Binder replacements against a Bacillota flavodoxin domain-containing protein

Target sequence: MVIVYKSNSGYTKEYAKLLSDALDVPAYSIDYLPEVHKGKDILFLGWVFAGSVVGYKKAAKLCNVRCVCAVGMGPPMSELVPGFRAKMSIPAGVEVFYLQGGFDINKLKGPMKLIMKIKVKEIAGRFAGKTDLSPEEQATLNMTSVGDSCVSLENLAPVIDWYKKN

Starting minibinder, 80 residues: GPYDDDDPEAMEDMLKMLFEVITGKEFMAEARPYATSDSPYVREFYRRVNAAYQSAVDNGASEDDVKAAIIRAVVAVVSQ

Folding the sequences together gives this model.
């Protein structure tokens, strides 16, 4: 089994490297996947966008996806994994994990930076002057905060445990 | 390239979500500084998206059709 990833701002690639080192398993970008690995069992890491895990559908066409690691900006929430399964029709036999990466608008460029800048401004305006945010509202606001990377080997522990049993 | 991480499918999905809460006019107002970017790619991105927006507005398109025109233009530019 090999590791395959799709990254946008580097957090997913960073997790793929940590996991590759921990498992002693090579990791490849899906955009440069060697032909010898196509059709084989993979652990896939993709970044979360709009409730989807980017690159998953391409990975599932090219390979047998055994596990999906969804790398997102915000803290873990119990509804995230069921949401990914439903939106992308991920089979029940595929294990799904959520990993918090980070958000740093300065790592984005061009059209993606424009879109995220507008989203951050809209969220900030929506909550301006509010003092009693619901848990959902606070989670939404937190997703747009520029902060330190949350990438860690500790966050990968459930993934490593799954790999060792399978 | 400077936009190696651009993804047309991700951009389409993000724009659809954004347009649930803003108008095409508001999007174009935020994009306006790209018209004078020092990047030829970013200037061309703005030019093509603004042309699609203005054409839709000039043809009396609905707000939903203005938004769709912007999305199609963005996807076309980033798919090159």
């Amino acid at each position: 089994m090999v590791i395959v990833y799709k990254s946008n701002s580097g957090y997913t690639k960073e997790y793929a490297k940590l996991l590759s080192d921990a498992l002693d398993v090579p990791a490849y970008s899906i955009d440069y996947l060697p032909e010898v690995h196509k059709g084989k069992d993979i652990l896939f890491l993709g970044w979360v966008f709009a409730g989807s895990v980017v690159g998953y559908k391409k990975a599932a066409k090219l390979c047998n996806v055994r596990c999906v690691c969804a790398v997102g900006m915000g803290p873990p929430m119990s509804e995230l994994v069921p949401g990914f399964r439903a939106k992308m029709s991920i089979p029940a036999g595929v294990e799904v994990f959520y990993l918090q990466g980070g958000f740093d608008i300065n790592k984005l460029k061009g059209p993606m930076k424009l879109i995220m800048k507008i989203k951050v401004k809209e969220i900030a305006g929506r909550f301006a002057g509010k003092t009693d945010l619901s848990p959902e509202e606070q989670a939404t606001l937190n997703m747009t905060s520029v902060g330190d990377s949350c990438v860690s080997l500790e966050n990968l522990a459930p993934v490593i445990d799954w790999y060792k049993k399978n | 390239g400077p936009y190696d991480d651009d993804d047309p499918e991700a951009m389409e999905d993000m724009l659809k979500m954004l347009f649930e809460v803003i108008t095409g006019k508001e999007f174009m107002a935020e994009a306006r500084p790209y018209a004078t970017s020092d990047s030829p790619y970013v200037r061309e991105f703005y030019r093509r998206v603004n042309a699609a927006y203005q054409s839709a507005v000039d043809n009396g398109a609905s707000e939903d059709d203005v938004k769709a025109a912007i999305i199609r233009a963005v996807v076309a530019v980033v798919s090159q």

The site on this flavodoxin domain-containing protein included a helix presenting Pro111, Met112, Leu114, Ile115 and Ile118, bordered by Lys119, Lys121 and Glu122. Nearby lay target Trp47, Phe49, Ala50 and Val54, along with several more lysines. All structures and binding effects described here were computed, not measured.

1. The binder bearing p.Glu30Asn and p.Ala31Thr was predicted to fall far short of the starting design, which remained the running best. In binder helix 2, Glu30 had formed a salt bridge with target Lys121, and Ala31 had rested against target Leu114. The candidate could not be placed reliably. Lost charge or crowding by the branched threonine may have contributed.

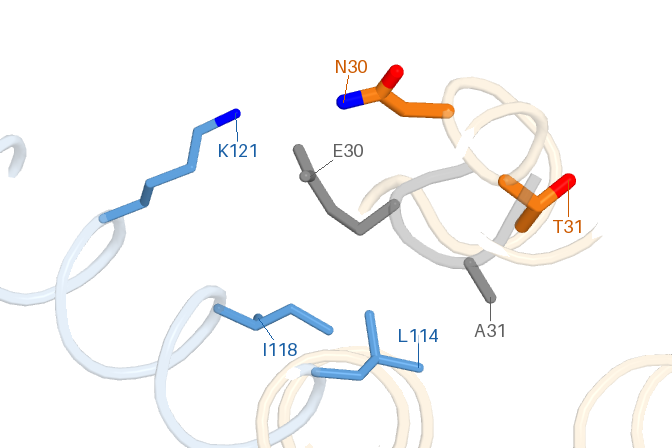
p.Glu30Asn and p.Ala31Thr, overlaid on the earlier pose near target Leu114, Ile118 and Lys121, with old side chains gray, new ones orange and target residues blue. These views use one predicted model apiece and draw its polar contacts as dashes; the discussion ignores those that don't recur across predictions.

2. According to the prediction, the candidate with p.Tyr3Phe and p.Leu15Glu bound far worse than the running best. Binder Tyr3 had lain against target Lys109, Gly110 and Pro111, and binder Leu15 against target Ile115. No dependable complex emerged. A carboxylate beside isoleucine seemed costly, although loss of the tyrosine hydroxyl was not tested separately.

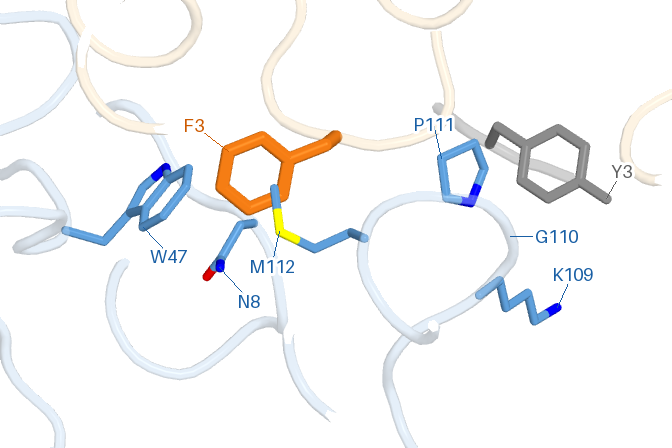
p.Tyr3Phe, overlaid on the earlier pose near target Lys109, Gly110 and Pro111.

3. Next came p.Asp7Glu with p.Met17Gln, which improved predicted binding and became the running best. The longer Glu7 reached target Met112, whereas Asp7 had only grazed the target. Gln17 loosened methionine's contact with target Ala50. The binder also shifted, bringing its Asp6 against target Val54 and Met88 and into a hydrogen bond with the target Gly55 backbone. Neither replacement could be credited alone.

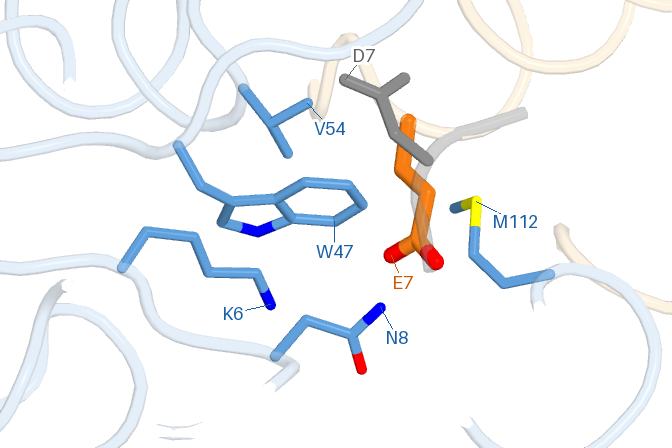
p.Asp7Glu near target Trp47, Val54 and Met112, with the old binder overlaid on the new pose.

4. The model indicated that p.Asp4Lys with p.Met14Ser greatly weakened the interface. Binder Asp4 had paired with target Lys61, and binder Met14 had contacted target Phe49, Ala50, Ile115 and Lys119. The new arrangement was uncertain. Charge reversal near a lysine, or a hydroxyl in largely nonpolar surroundings, could have been responsible.

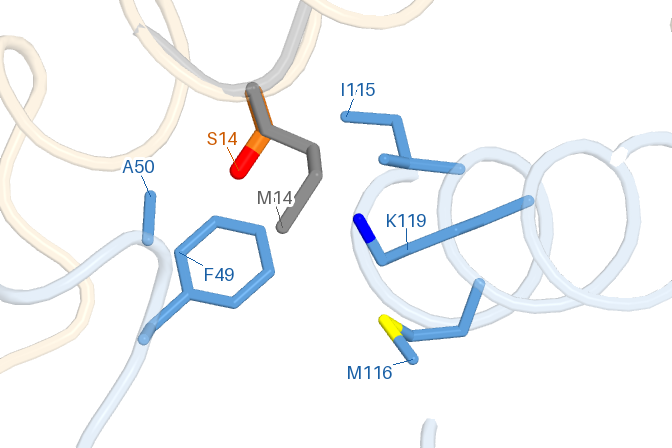
p.Met14Ser, overlaid on the earlier pose near target Phe49, Ala50 and Ile115.

5. With p.Met14Gly and p.Val42Asp, predicted binding improved greatly, and both were carried forward. Gly14 only brushed target Phe49 and Ala50, while binder position 42 stayed marginal to target Gly110. Binder Tyr3 gained packing against target Gly110 and Pro111, but binder Asp6 lost its recently acquired contacts. These changes did not readily explain so large a gain, though the methionine was evidently dispensable.

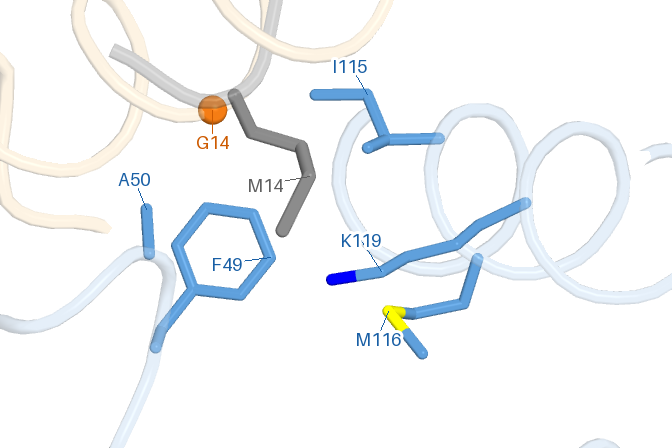
p.Met14Gly near target Phe49, Ala50, Ile115 and Lys119.

6. My reading of the prediction was that p.Tyr3Trp with p.Asp6Glu weakened binding relative to the running best. Trp3 kept contact with target Pro111 but lost Gly110. Glu6 scarcely reached target Met112, where Asp6 had packed, and binder Met11 lost that partner too. The larger side chains may have fitted this loop poorly.

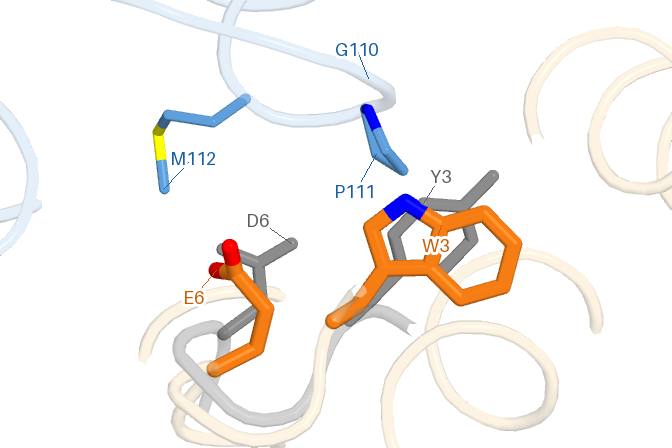
p.Tyr3Trp and p.Asp6Glu near target Gly110, Pro111 and Met112.

7. The binder bearing p.Phe27Trp and p.Asp42Thr was predicted to underperform the running best by a wide margin. Phe27 had sat against target Leu114 and Ile118, while Asp42 had hardly met the target. The candidate had no trustworthy placement. The indole was perhaps too bulky, but an indirect role for Asp42 remained possible.

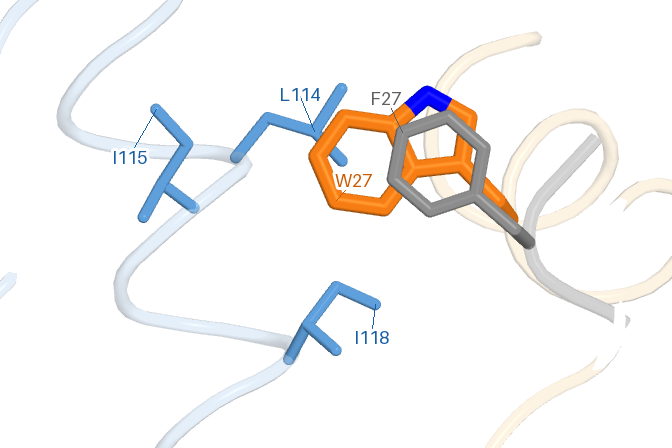
p.Phe27Trp near target Leu114, Ile115 and Ile118.

8. According to the prediction, the candidate with p.Asp13Ile and p.Glu30Ser bound far worse than the running best. Ile13 contacted target Ala50 and Lys87, and Ser30 still met target Ile118, but the salt bridges to target Lys87 and Lys121 were gone. Binder Asp5 also lost its bridge to target Lys6. Neutral packing apparently could not replace these charge pairs.

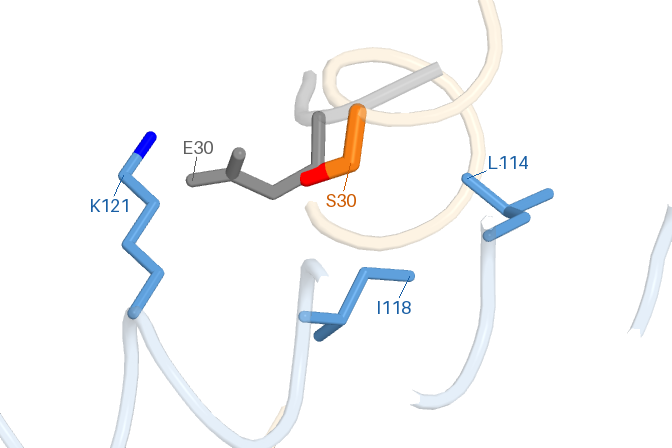
p.Glu30Ser near target Leu114, Ile118 and Lys121.

9. Next came p.Asp6Pro with p.Ala31Ile, which worsened modelled binding. Pro6 added target Trp47, Phe49 and Val54 to the existing Met112 contact, and Ile31 stayed against target Leu114. Binder Asp4 took over the salt bridge to target Lys6, and binder Met11 left target Pro111. Proline's restricted backbone or isoleucine's bulk may have outweighed the added packing.

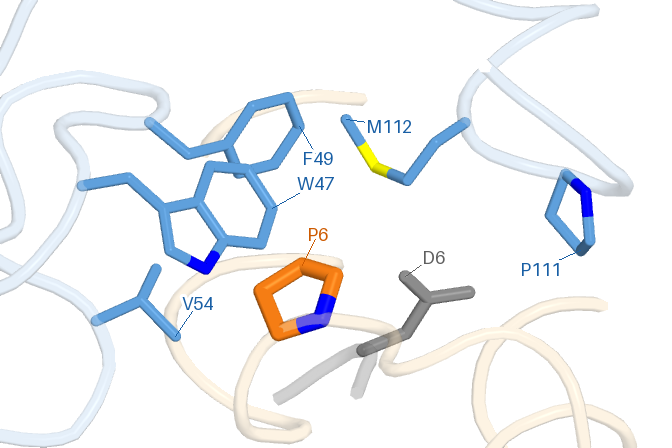
p.Asp6Pro near target Trp47, Phe49, Val54 and Met112.

10. With p.Val21Glu and p.Ile22Asp, predicted binding weakened sharply. Val21 had contacted target Glu122, and Ile22 had contacted target Ile118. No reliable geometry was obtained, but placing one acid beside another and a second against a hydrophobic side chain offered a plausible explanation.

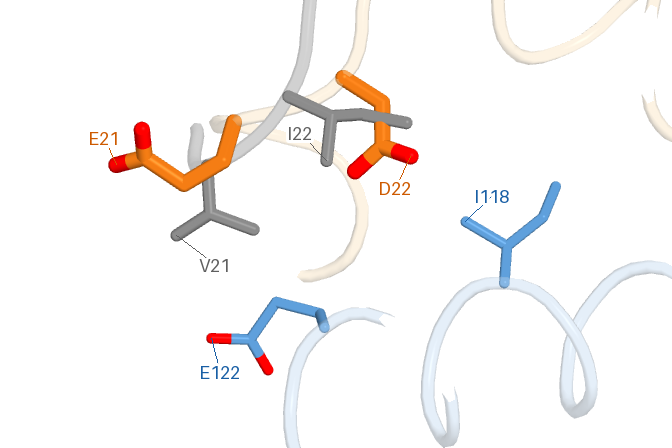
p.Val21Glu and p.Ile22Asp near target Ile118 and Glu122.

11. My reading of the model was that p.Tyr3Gln with p.Glu7Asp weakened binding. Gln3 gave up the ring's contacts with target Gly110 and Pro111. In the running best, Glu7 had met target Val54 and hydrogen-bonded to the Gly55 backbone, and the shorter Asp7 did neither. Both aromatic surface and side-chain reach may have mattered.

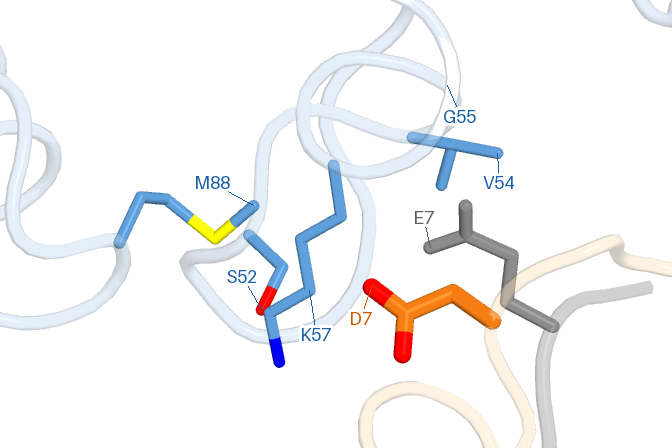
p.Glu7Asp near target Val54, Gly55 and Met88.

12. The binder bearing p.Tyr34Ser and p.Asp42His fell far below the running best in predicted binding. Tyr34 had packed against target Gly110 and Leu114 and hydrogen-bonded to both backbones, whereas Asp42 had only skimmed Gly110. The candidate's placement was unresolved. Serine was probably too short to fill the tyrosine's role, although removal of Asp42 again confounded the result.

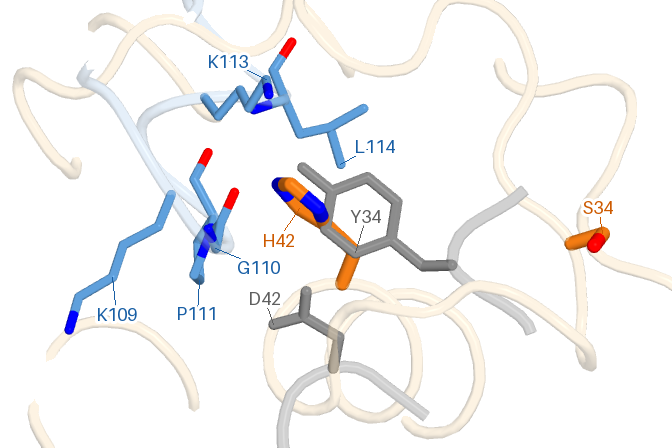
p.Tyr34Ser and p.Asp42His, overlaid on the earlier pose near target Gly110, Pro111 and Leu114.

13. According to the prediction, the candidate with p.Gly24Ala and p.Val74Phe bound better, and it became the running best. In binder helix 4, Val74 had scarcely reached target Pro111, whereas Phe74 packed against both Pro111 and Ile115. Binder Tyr3 also gained packing and a backbone hydrogen bond with target Met112. The new ring plausibly extended hydrophobic coverage. Position 24 made no lasting target contact before or after, but alanine could have steadied binder helix 2.

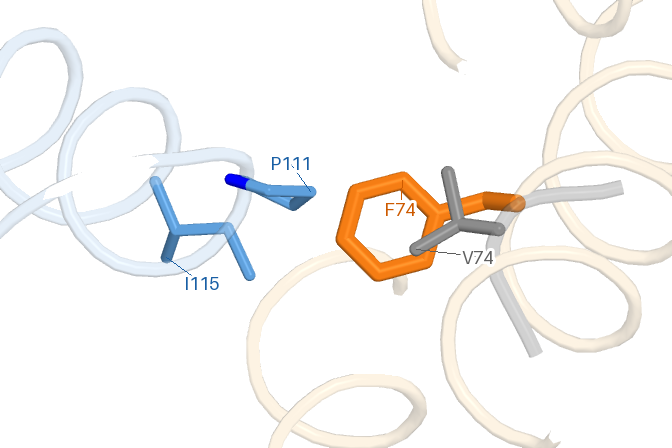
p.Val74Phe near target Pro111 and Ile115.

14. Next came p.Asp6Trp with p.Leu15Phe, which greatly worsened computed binding. Trp6 lay against target Pro111, Met112 and Ile115, abandoning the aspartate's contacts with target Val54 and Gly55. Phe15 met target Ile115 more fully than leucine had. However, binder Tyr3 lost target Met112, and binder Asp4 lost its bridge to target Lys6, suggesting that the added bulk displaced the binder's loop.

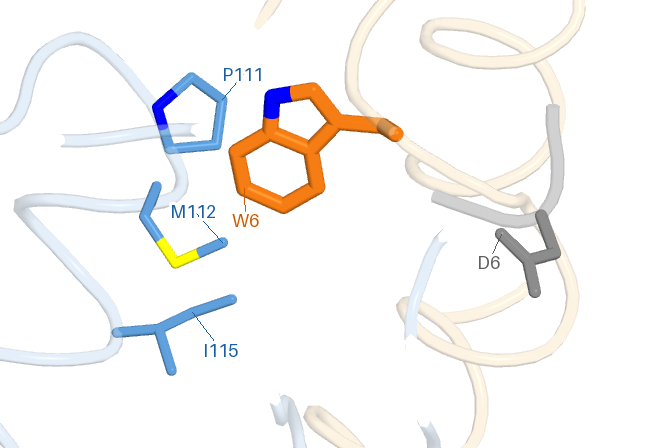
p.Asp6Trp near target Pro111, Met112 and Ile115, with the old binder overlaid on the new pose.

15. The model indicated that p.Asp4Gln with p.Glu7Gln weakened the interface. Gln4 lost the salt bridge to target Lys6, though it also escaped the like charge of target Asp31. Gln7 only grazed target Val54, where Glu7 had packed against both Trp47 and Val54. Removing two negative charges may have loosened this segment from a lysine-rich surface.

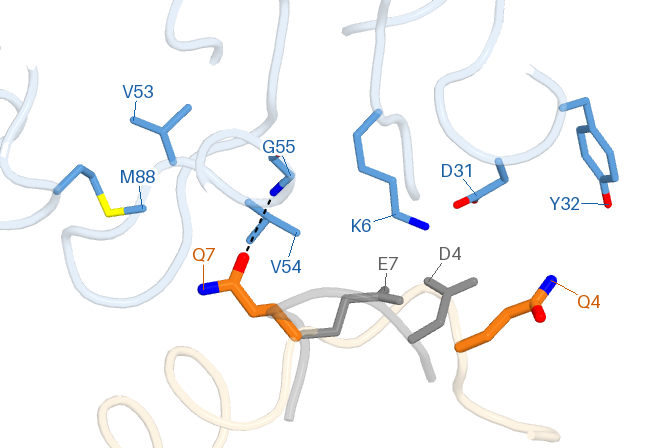
p.Asp4Gln and p.Glu7Gln near target Lys6, Asp31 and Val54.

16. With p.Asp4Ser and p.Ala24Pro, predicted binding held roughly steady, and the running best was kept. Ser4 made only slight contact with target Lys6, and binder position 24 still had no steady partner. The lost salt bridge may have been offset by reduced repulsion from target Asp31.

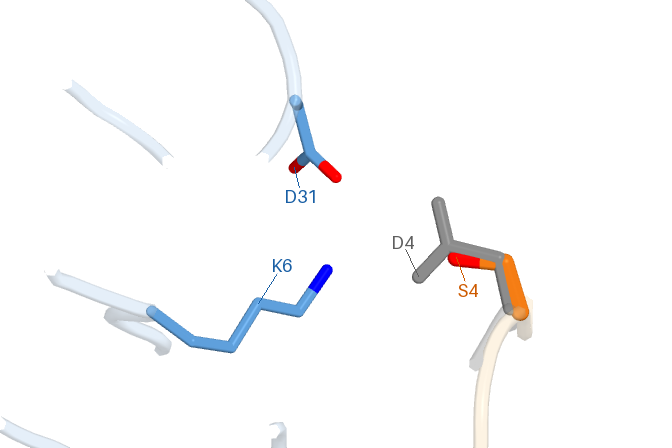
p.Asp4Ser near target Lys6 and Asp31.

17. My reading of the prediction was that p.Glu7Leu with p.Leu18Ser left binding about unchanged, and neither was carried forward. Leu7 retained target Trp47 and Val54 and added Met112. Ser18 lost most of leucine's packing against target Ile115, Ile118 and Lys119. A gain and a loss may have cancelled, or both positions may have been tolerant.

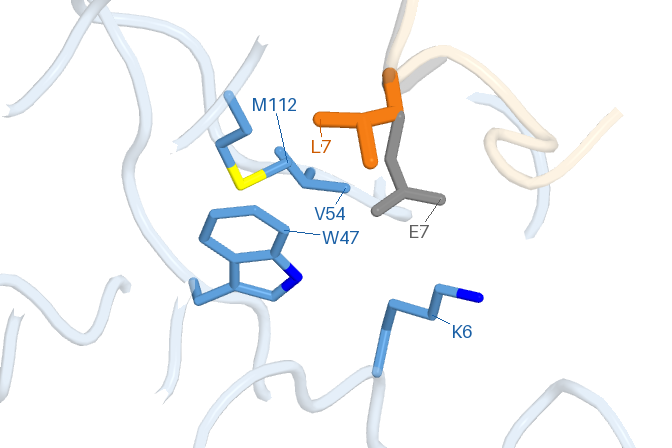
p.Glu7Leu near target Trp47, Val54 and Met112.

Candidate 13 was the overall best, carrying p.Asp7Glu, p.Met14Gly, p.Met17Gln, p.Gly24Ala, p.Val42Asp and p.Val74Phe. Its interface was modelled with confidence, and it was predicted to bind far better than the starting design.

Final sequence: GPYDDDEPEAMEDGLKQLFEVITAKEFMAEARPYATSDSPYDREFYRRVNAAYQSAVDNGASEDDVKAAIIRAFVAVVSQ

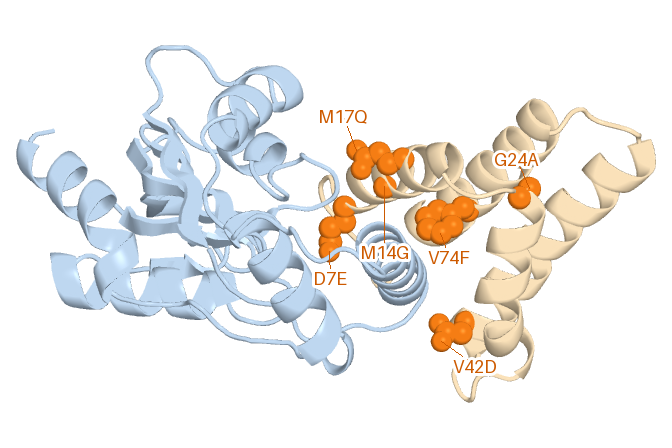
The final complex, with the target pale blue, the binder pale orange and side chains that differ from the start as orange spheres.

The predictions favored nonpolar coverage of the target helix from Pro111 to Ile118, supplied by binder Met11, Leu18, Ile22, Phe27, Ala31, Tyr41, Phe45, Phe74 and Val78. Binder Tyr3 and Tyr34 combined ring packing with hydrogen bonds to the target backbone. Around this patch, acids were favored: binder Asp5 paired with target Lys6 and Lys58, and binder Glu9, Asp13 and Glu30 with target Lys57, Lys87 and Lys121, respectively. Binder Gly14 and Asp42 were favored as a pair, while position 7 appeared to suit glutamate or leucine against target Trp47 and Val54.

The predictions disfavored candidates that put acids at binder positions 15, 21 and 22, removed Glu30 or Tyr34, replaced Tyr3 or Asp6, or enlarged Phe27 or Ala31. Because every candidate carried two replacements, these preferences for individual positions remained inferences.